Q: The target is a chalcone isomerase domain-containing protein from Sulfurospirillum: MYLKLMHKFLLILSTLVLLNAEETFMVDDFEATLFSKASGTLQVQGSFIFEGRDVDIYDFKIIDALNVVIGSFYAEDLLTSKGKEAFKTTLIKYVQEKYALDIDTLYIQKLKVLNDTTAQKIIEALKKEGCCK

The starting nanobody, numbered sequentially, is: QVQLQESGGGLVQAGGSLRLSCAASGTSGIIPSMGWYRQAPGKEREFVATISLAGSTDYADSVKGRFTISRDNAKNTVYLQMNSLKPEDTAVYYCAVGVGPRGPYRGEFDYWGQGTQVTVSS

The two are predicted to dock like this:
């Protein structure tokens, strides 16, 4: 008796999942100019994967949000684990509030500074914070 | 149009504690920088503390170890926990926010609150 009820319940759950299929949208080698806490600006390059319903259809809205949100961070902050988590939560909230588009998950595949001399200054600052060795 | 409302000021004995709050309203956007400044009678306004969107902090030397800045990004609210208060901490405390990431070292704060009085008796 309970096994038949569980089977019907599993069939209903499977149908609901298919109706709300999750998609992916990949952004590769995204470039942005960010302010530095030390001085001037830094060029950063990042790669991101977005998961959610309709993220593939409304990719241009996600790109717009990425440009707006990433610019609100200092380069040094964005390279820390706390900064990456703040970036993810801020981006997901911004896209939901502005576009009514739900992002289930954002994966940061890559995030690095493009300039060698500036990268050395960032690495030294991050060593003081205990981040990178 | 951003409006800032400070609260939590008052009279406290030396060694006591106060917690200031500042809620930002009228914004639909991200607030990259939030901070606290203070002005004692006859003195220039001075930096107290700032916090970035990522949660990184900076403090004036005179308050390090005694004051803690924090923020709630969901509520666009910044807090200043003030412990071990001294008479020299007596001032009007101002909340400030920046719409760009140009704080805390070289911050441009675009909006300022009306201020809340903190008085520390000896």
């Amino acid at each position: 008796m309970y096994l038949k009820l569980m089977h019907k319940f599993l069939l209903i759950l499977s149908t609901l999942v298919l109706l709300n299929a999750e998609e992916t949208f990949m952004v590769d080698d995204f470039e942005a100019t960010l302010f530095s806490k030390a001085s001037g600006t830094l060029q950063v390059q990042g790669s991101f994967i977005f998961e959610g319903r309709d993220v593939d259809i409304y990719d241009f809205k996600i790109i717009d949000a990425l440009n707006v949100v990433i610019g609100s961070f200092y380069a040094e902050d964005l390279l820390t684990s706390k900064g990456k988590e703040a970036f993810k939560t801020t981006l997901i909230k911004y896209v939901q509030e502005k576009y009514a588009l739900d992002i289930d998950t954002l994966y940061i595949q890559k995030l690095k500074v493009l300039n060698d001399t500036t990268a050395q200054k960032i690495i030294e600052a991050l060593k003081k914070e205990g981040c990178c060795k | 149009q951003v409006q800032l409302q400070e609260s939590g000021g008052g009279l406290v004995q030396a060694g006591g504690s106060l917690r200031l709050s500042c809620a930002a309203s009228g914004t639909s956007g991200i607030i990259p920088s939030m901070g606290w400044y203070r002005q004692a009678p006859g003195k220039e306004r001075e930096f107290v503390a700032t916090i970035s969107l990522a949660g990184s902090t900076d403090y004036a030397d005179s308050v390090k170890g005694r004051f803690t800045i924090s923020r709630d990004n969901a509520k666009n609210t910044v807090y200043l926990q003030m412990n071990s208060l001294k008479p020299e901490d007596t001032a009007v405390y101002y909340c400030a926010v920046g719409v760009g990431p140009r704080g805390p070292y070289r911050g441009e704060f675009d909006y300022w609150g009306q201020g809340t009085q903190v008085t520390v008796s000896s």

A: All structures and binding effects here are a model's estimates, not measurements.

Q: How do P104A and Y105W, in CDR3, compare with the start in affinity?

A: They are predicted to outperform it. Both new residues form backbone hydrogen bonds to target Y74, while binder G103 loses its own. W105 keeps the tyrosine's contact with target K37 and also packs against Y74, probably helped by its broader ring. This design becomes the current lead.

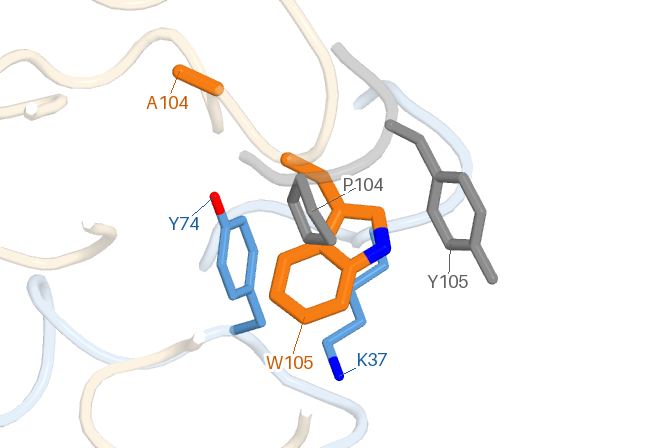
P104A and Y105W beside target K37 and Y74, with old side chains gray, new ones orange and target residues blue. Here and below, any dashes link polar atoms that lie close in one sampled model; the text goes by what most predictions agree on, which may be fewer bonds.

Q: Do I30W, S52V and G55D improve complementarity?

A: No, predicted binding is far worse, with no reliable pose. In CDR1, I30 rests on the target's helical V69, S72, T90 and Y94, where tryptophan may be too bulky. In CDR2, valine cannot reproduce S52's hydrogen bond to target D77, and aspartate may strain the backbone where G55 bonds to target K82.

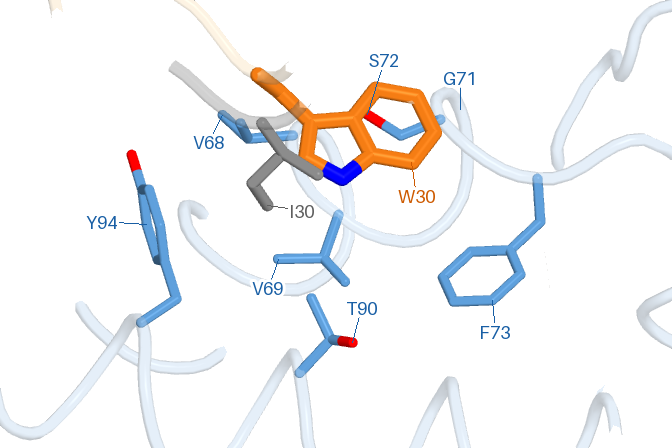
I30W overlaid on the earlier pose, near target V69, S72, T90 and Y94.

Q: Do A54Y and A104Y compromise binding?

A: Yes, severely, in a prediction that finds no convincing pose. Binder A54 sits against target F73 and D77, and A104 bonds to Y74 through its backbone. A large ring may crowd either site.

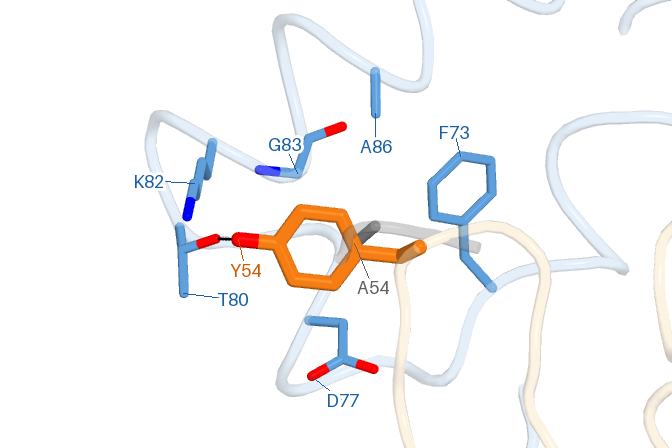
A54Y near target F73, D77, G83 and A86.

Q: How does a design with L53F, V99R and A104P compare?

A: It is expected to fall far short, and its placement is uncertain. Phenylalanine may fit poorly where L53 meets target S72 and F73, and proline removes the backbone NH at 104. Binder V99 has no stable contact to lose.

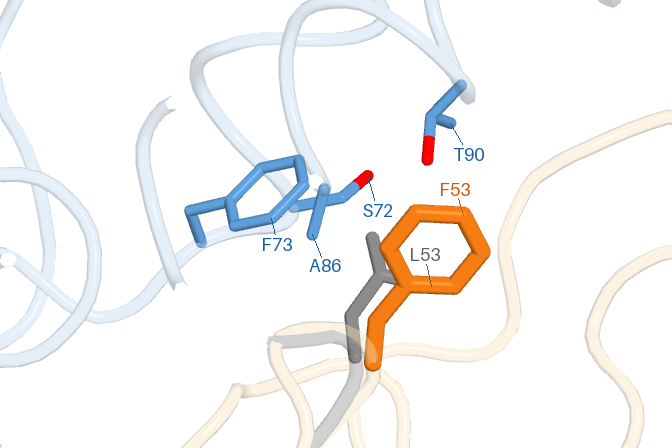
L53F overlaid on the earlier pose, near target S72, F73 and T90.

Q: Do I30A, S56E and R102M improve the fit?

A: No, modelled binding worsens greatly, without a dependable pose. Alanine offers less surface to I30's helical patch. Binder S56 hydrogen-bonds to target K37 and D77, and glutamate could repel the latter. R102 only grazes target F35 in the lead.

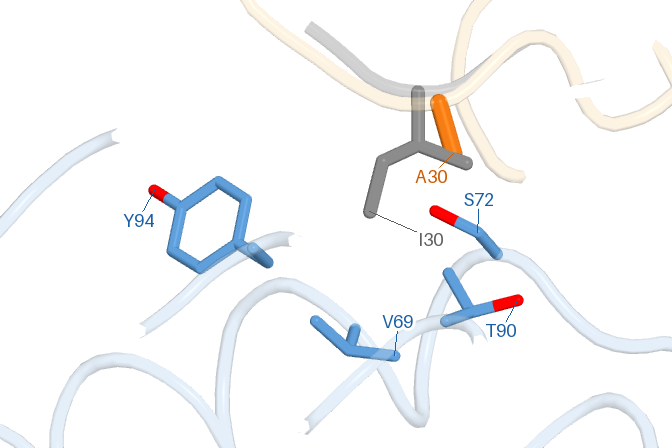
I30A overlaid on the earlier pose, near target V69, S72, T90 and Y94.

Q: Do I30V and L53M compromise binding?

A: Yes, the predicted loss is large. V30 keeps target S72 but loses V69, T90 and Y94. M53 keeps F73 and trades S72 for T90, while binder S56 loses its bond to D77. Exact shape seems to matter here, beyond hydrophobicity.

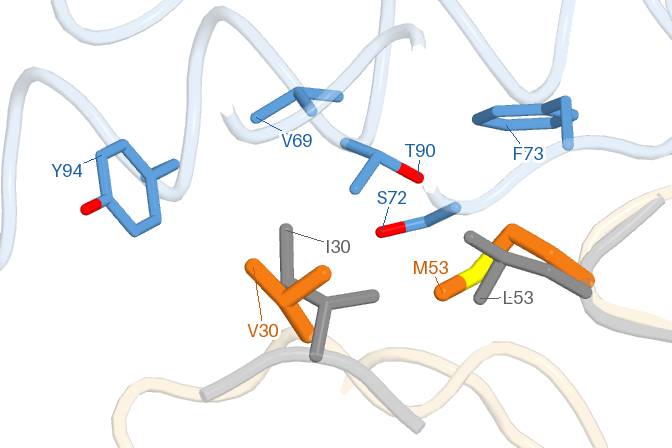
I30V and L53M among target V69, S72, F73, T90 and Y94.

Q: How do S33L and A54L compare with the current lead?

A: They are predicted to be far weaker, with no trustworthy pose. Binder S33, in CDR1, brushes target Y74, and A54 already reaches F73 and D77, so leucine may lack room.

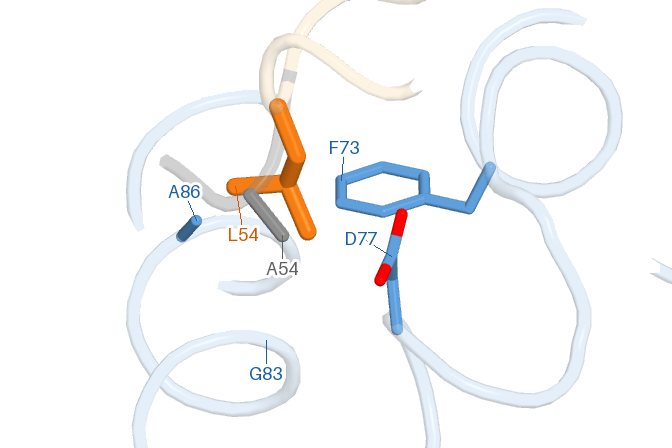
A54L near target F73, D77, G83 and A86.

Q: Do S28I and P101L improve complementarity?

A: Yes, computed binding improves, though the contacts do not explain why. Position 28, in CDR1, has no lasting target contact either way, and L101, in CDR3, only skims target F35, which the proline packs against. Both changes join the current lead.

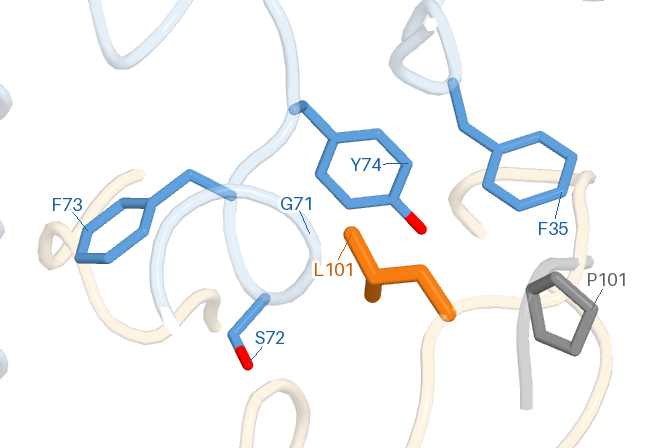
P101L near target F35, S72 and Y74.

Q: Do L53S, A54S and W105P compromise binding?

A: Yes, heavily, and the model cannot settle on a pose. The serines put polar groups where L53 and A54 cover target F73, and proline removes the ring lying on K37 and Y74. Lost nonpolar packing is a plausible cause.

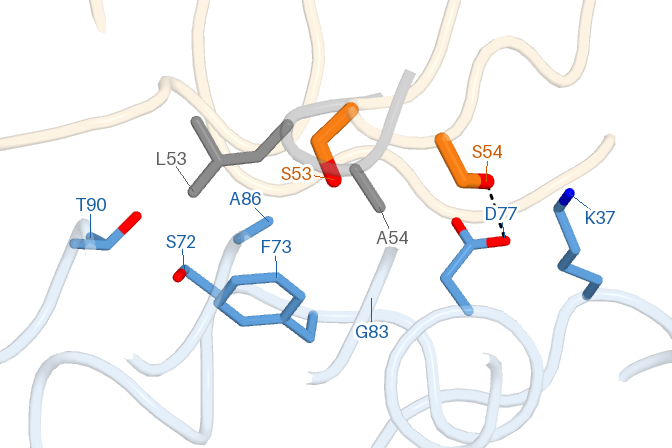
L53S and A54S near target S72, F73 and D77.

Q: How do L101P and W105Y compare in affinity?

A: They fall far below the lead in the prediction. P101 packs against target F35, S72, F73 and Y74 and bonds to Y74, and the binder's framework gains backbone bonds to target K93. Yet Y105 loses K37 and hardly reaches Y74. Since P101 works alongside W105 in an earlier lead, losing tryptophan is the likelier cause.

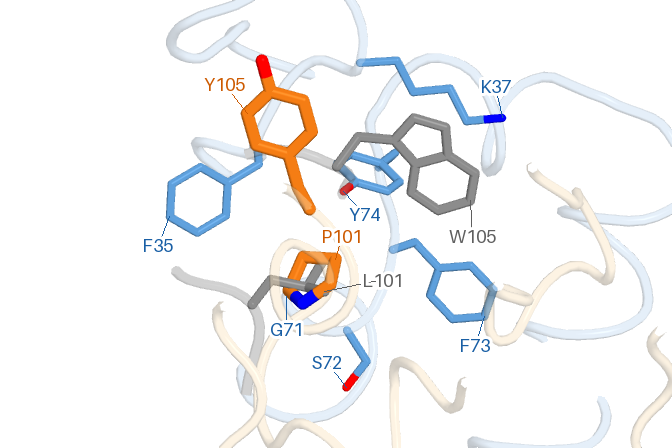
L101P and W105Y near target F35, K37 and Y74.

Q: Do S33A, G100E and L101G improve the fit?

A: No, expected binding is much worse and the pose moves. L101's faint contact with target F35 disappears, and positions 33 and 100 have no stable contact before or after. Moving the glycine may reshape CDR3.

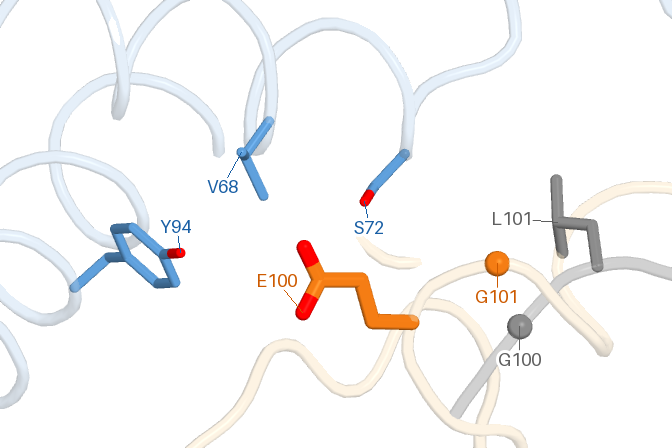
G100E and L101G near target V68, S72 and Y94, with the old binder overlaid on the new pose.

Q: Do S33A and G100E alone compromise binding?

A: Yes, predicted binding again drops sharply, with no credible pose, so the loss does not require L101G. Neither position holds the target in the lead, which suggests an indirect effect, perhaps on loop shape.

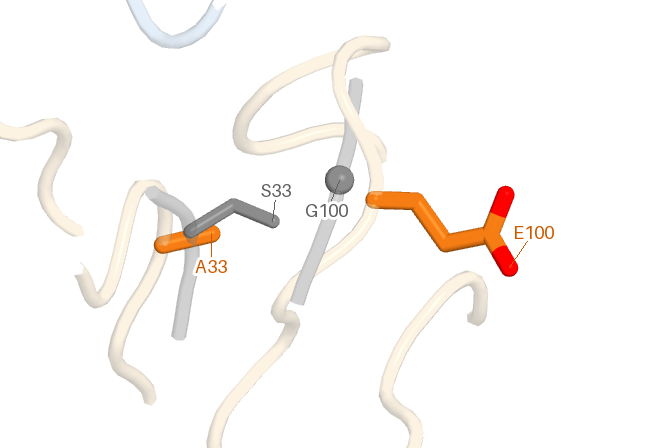
S33A and G100E, with no target residue close enough to draw.

Q: How do S33A, V99R and R102S compare?

A: They are predicted to outperform the lead. Previously without stable contacts, position 33 now packs against target Y74, and 99 against F35 and Y74. R99 also hydrogen-bonds to target G71's backbone, a good use of arginine's long stem and polar tip. S102 touches F35 lightly, as R102 does, and skims S39 and G40. Binder A104 gains target S39, and W105 pairs backbones with K37.

This becomes the current lead. No change earns sole credit, but S33A's presence here points to G100E in the preceding losses.

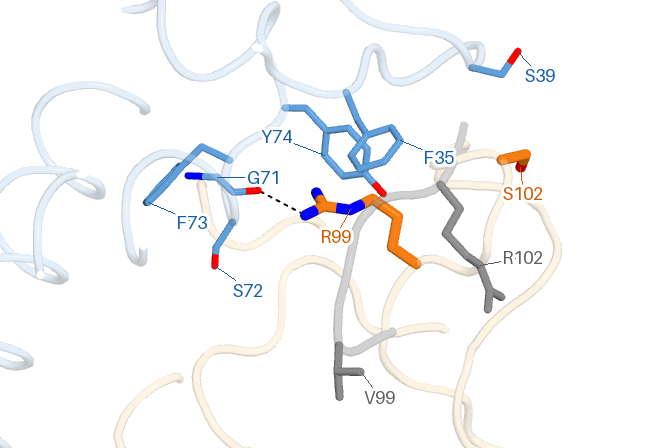
V99R and R102S near target F35, S39, G71 and Y74, with the old binder overlaid on the new pose.

Q: Do L53G and G103T improve complementarity?

A: No, modelled binding is far poorer and the pose unresolved. Glycine removes L53's packing on target S72 and F73. Binder G103 again bonds to Y74 in this lead, and branched threonine may distort that backbone contact.

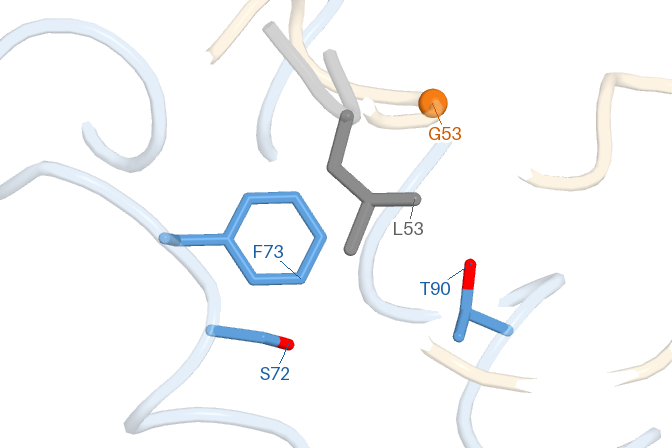
L53G near target S72, F73 and T90.

Q: Do S52K and G103E compromise binding?

A: Yes, greatly, and the predicted pose shifts. Position 52 loses target Y74 and D77, and 103 loses its bond to Y74. Binder A33, L53 and S56 also lose contacts. Lysine could in principle pair with D77, but may be too long here.

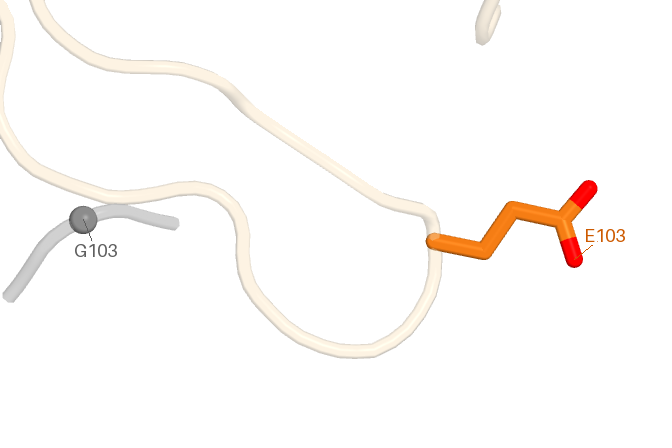
G103E, with the old binder overlaid on the new pose and no target residue close enough to draw.

Q: How do A54G and S56A compare?

A: They are expected to bind far less well, with no reliable placement. The changes remove the methyl against target F73 and D77 and the hydroxyl suited to bonding with K37 and D77, so even small trims appear costly.

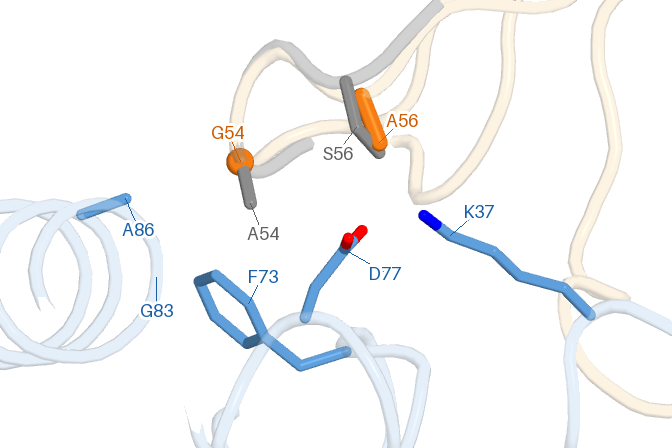
A54G and S56A overlaid on the earlier pose, near target K37, F73 and D77.

Q: Do A33I, R99Y and L101D improve the fit?

A: No, computed binding falls steeply, without a convincing pose. Isoleucine may crowd target Y74, tyrosine may miss R99's bond to G71, and aspartate puts charge near nonpolar F35.

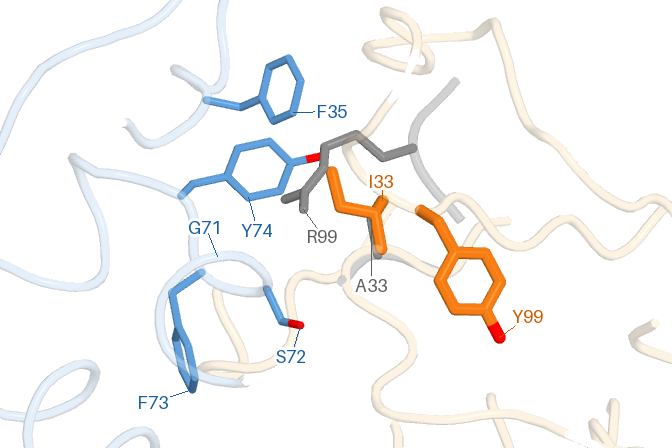
A33I and R99Y overlaid on the earlier pose, near target F35, G71 and Y74.

Q: Do L53V, G55N and A104G compromise binding?

A: Yes, markedly, and the prediction leaves the pose in doubt. Valine may fall short of target S72 and F73, and glycine drops A104's methyl beside S39. Binder G55 only grazes K82, so asparagine's role is unclear.

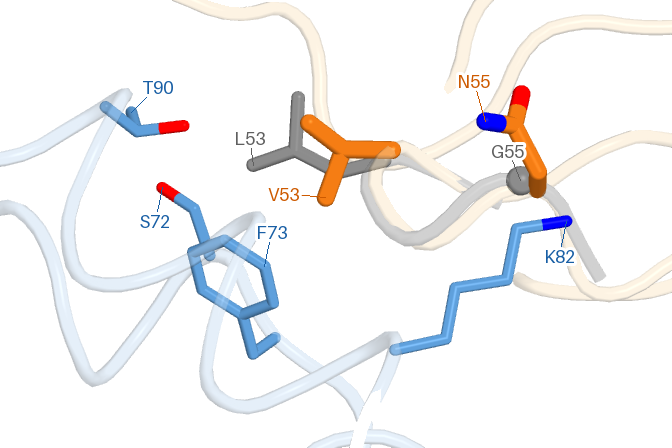
L53V and G55N overlaid on the earlier pose, near target S72, F73 and K82.

Q: Which design is best overall?

A: The one carrying S28I, S33A, V99R, P101L, R102S, P104A and Y105W, predicted to bind far better than the start, with a confidently modelled interface.

Its sequence is: QVQLQESGGGLVQAGGSLRLSCAASGTIGIIPAMGWYRQAPGKEREFVATISLAGSTDYADSVKGRFTISRDNAKNTVYLQMNSLKPEDTAVYYCAVGRGLSGAWRGEFDYWGQGTQVTVSS

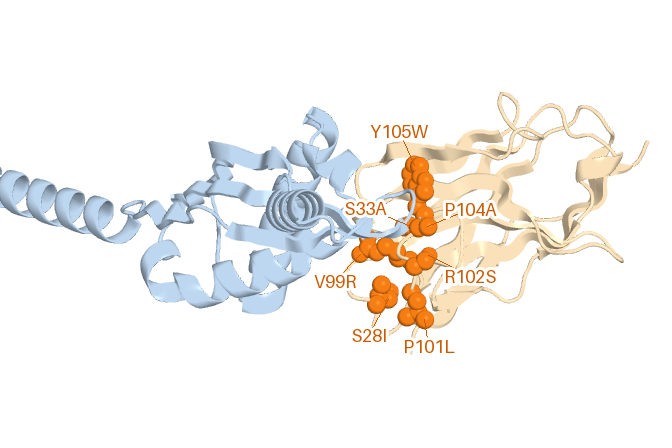
The final complex, with the target pale blue, the binder pale orange and changed side chains as orange spheres.

Q: What does this target want from a binder?

A: The predictions favor close packing around its F73 and Y74 loop and neighboring helices. On the binder, that means isoleucine at 30 against target V69, T90 and Y94, proline at 32 against S72, and leucine at 53 with alanine at 54 against F73. Serines at 52 and 56 supply short hydrogen bonds to D77, with 56 also reaching K37.

Around target Y74, they favor small A33, G103 and A104, with R99 reaching F35 and G71, and W105 lying against K37.

They disfavor resizing 30, 53 or 54, replacing the serines at 52 and 56, putting glutamate at 100, or losing W105. Because changes come in groups, these preferences for single positions remain inferences.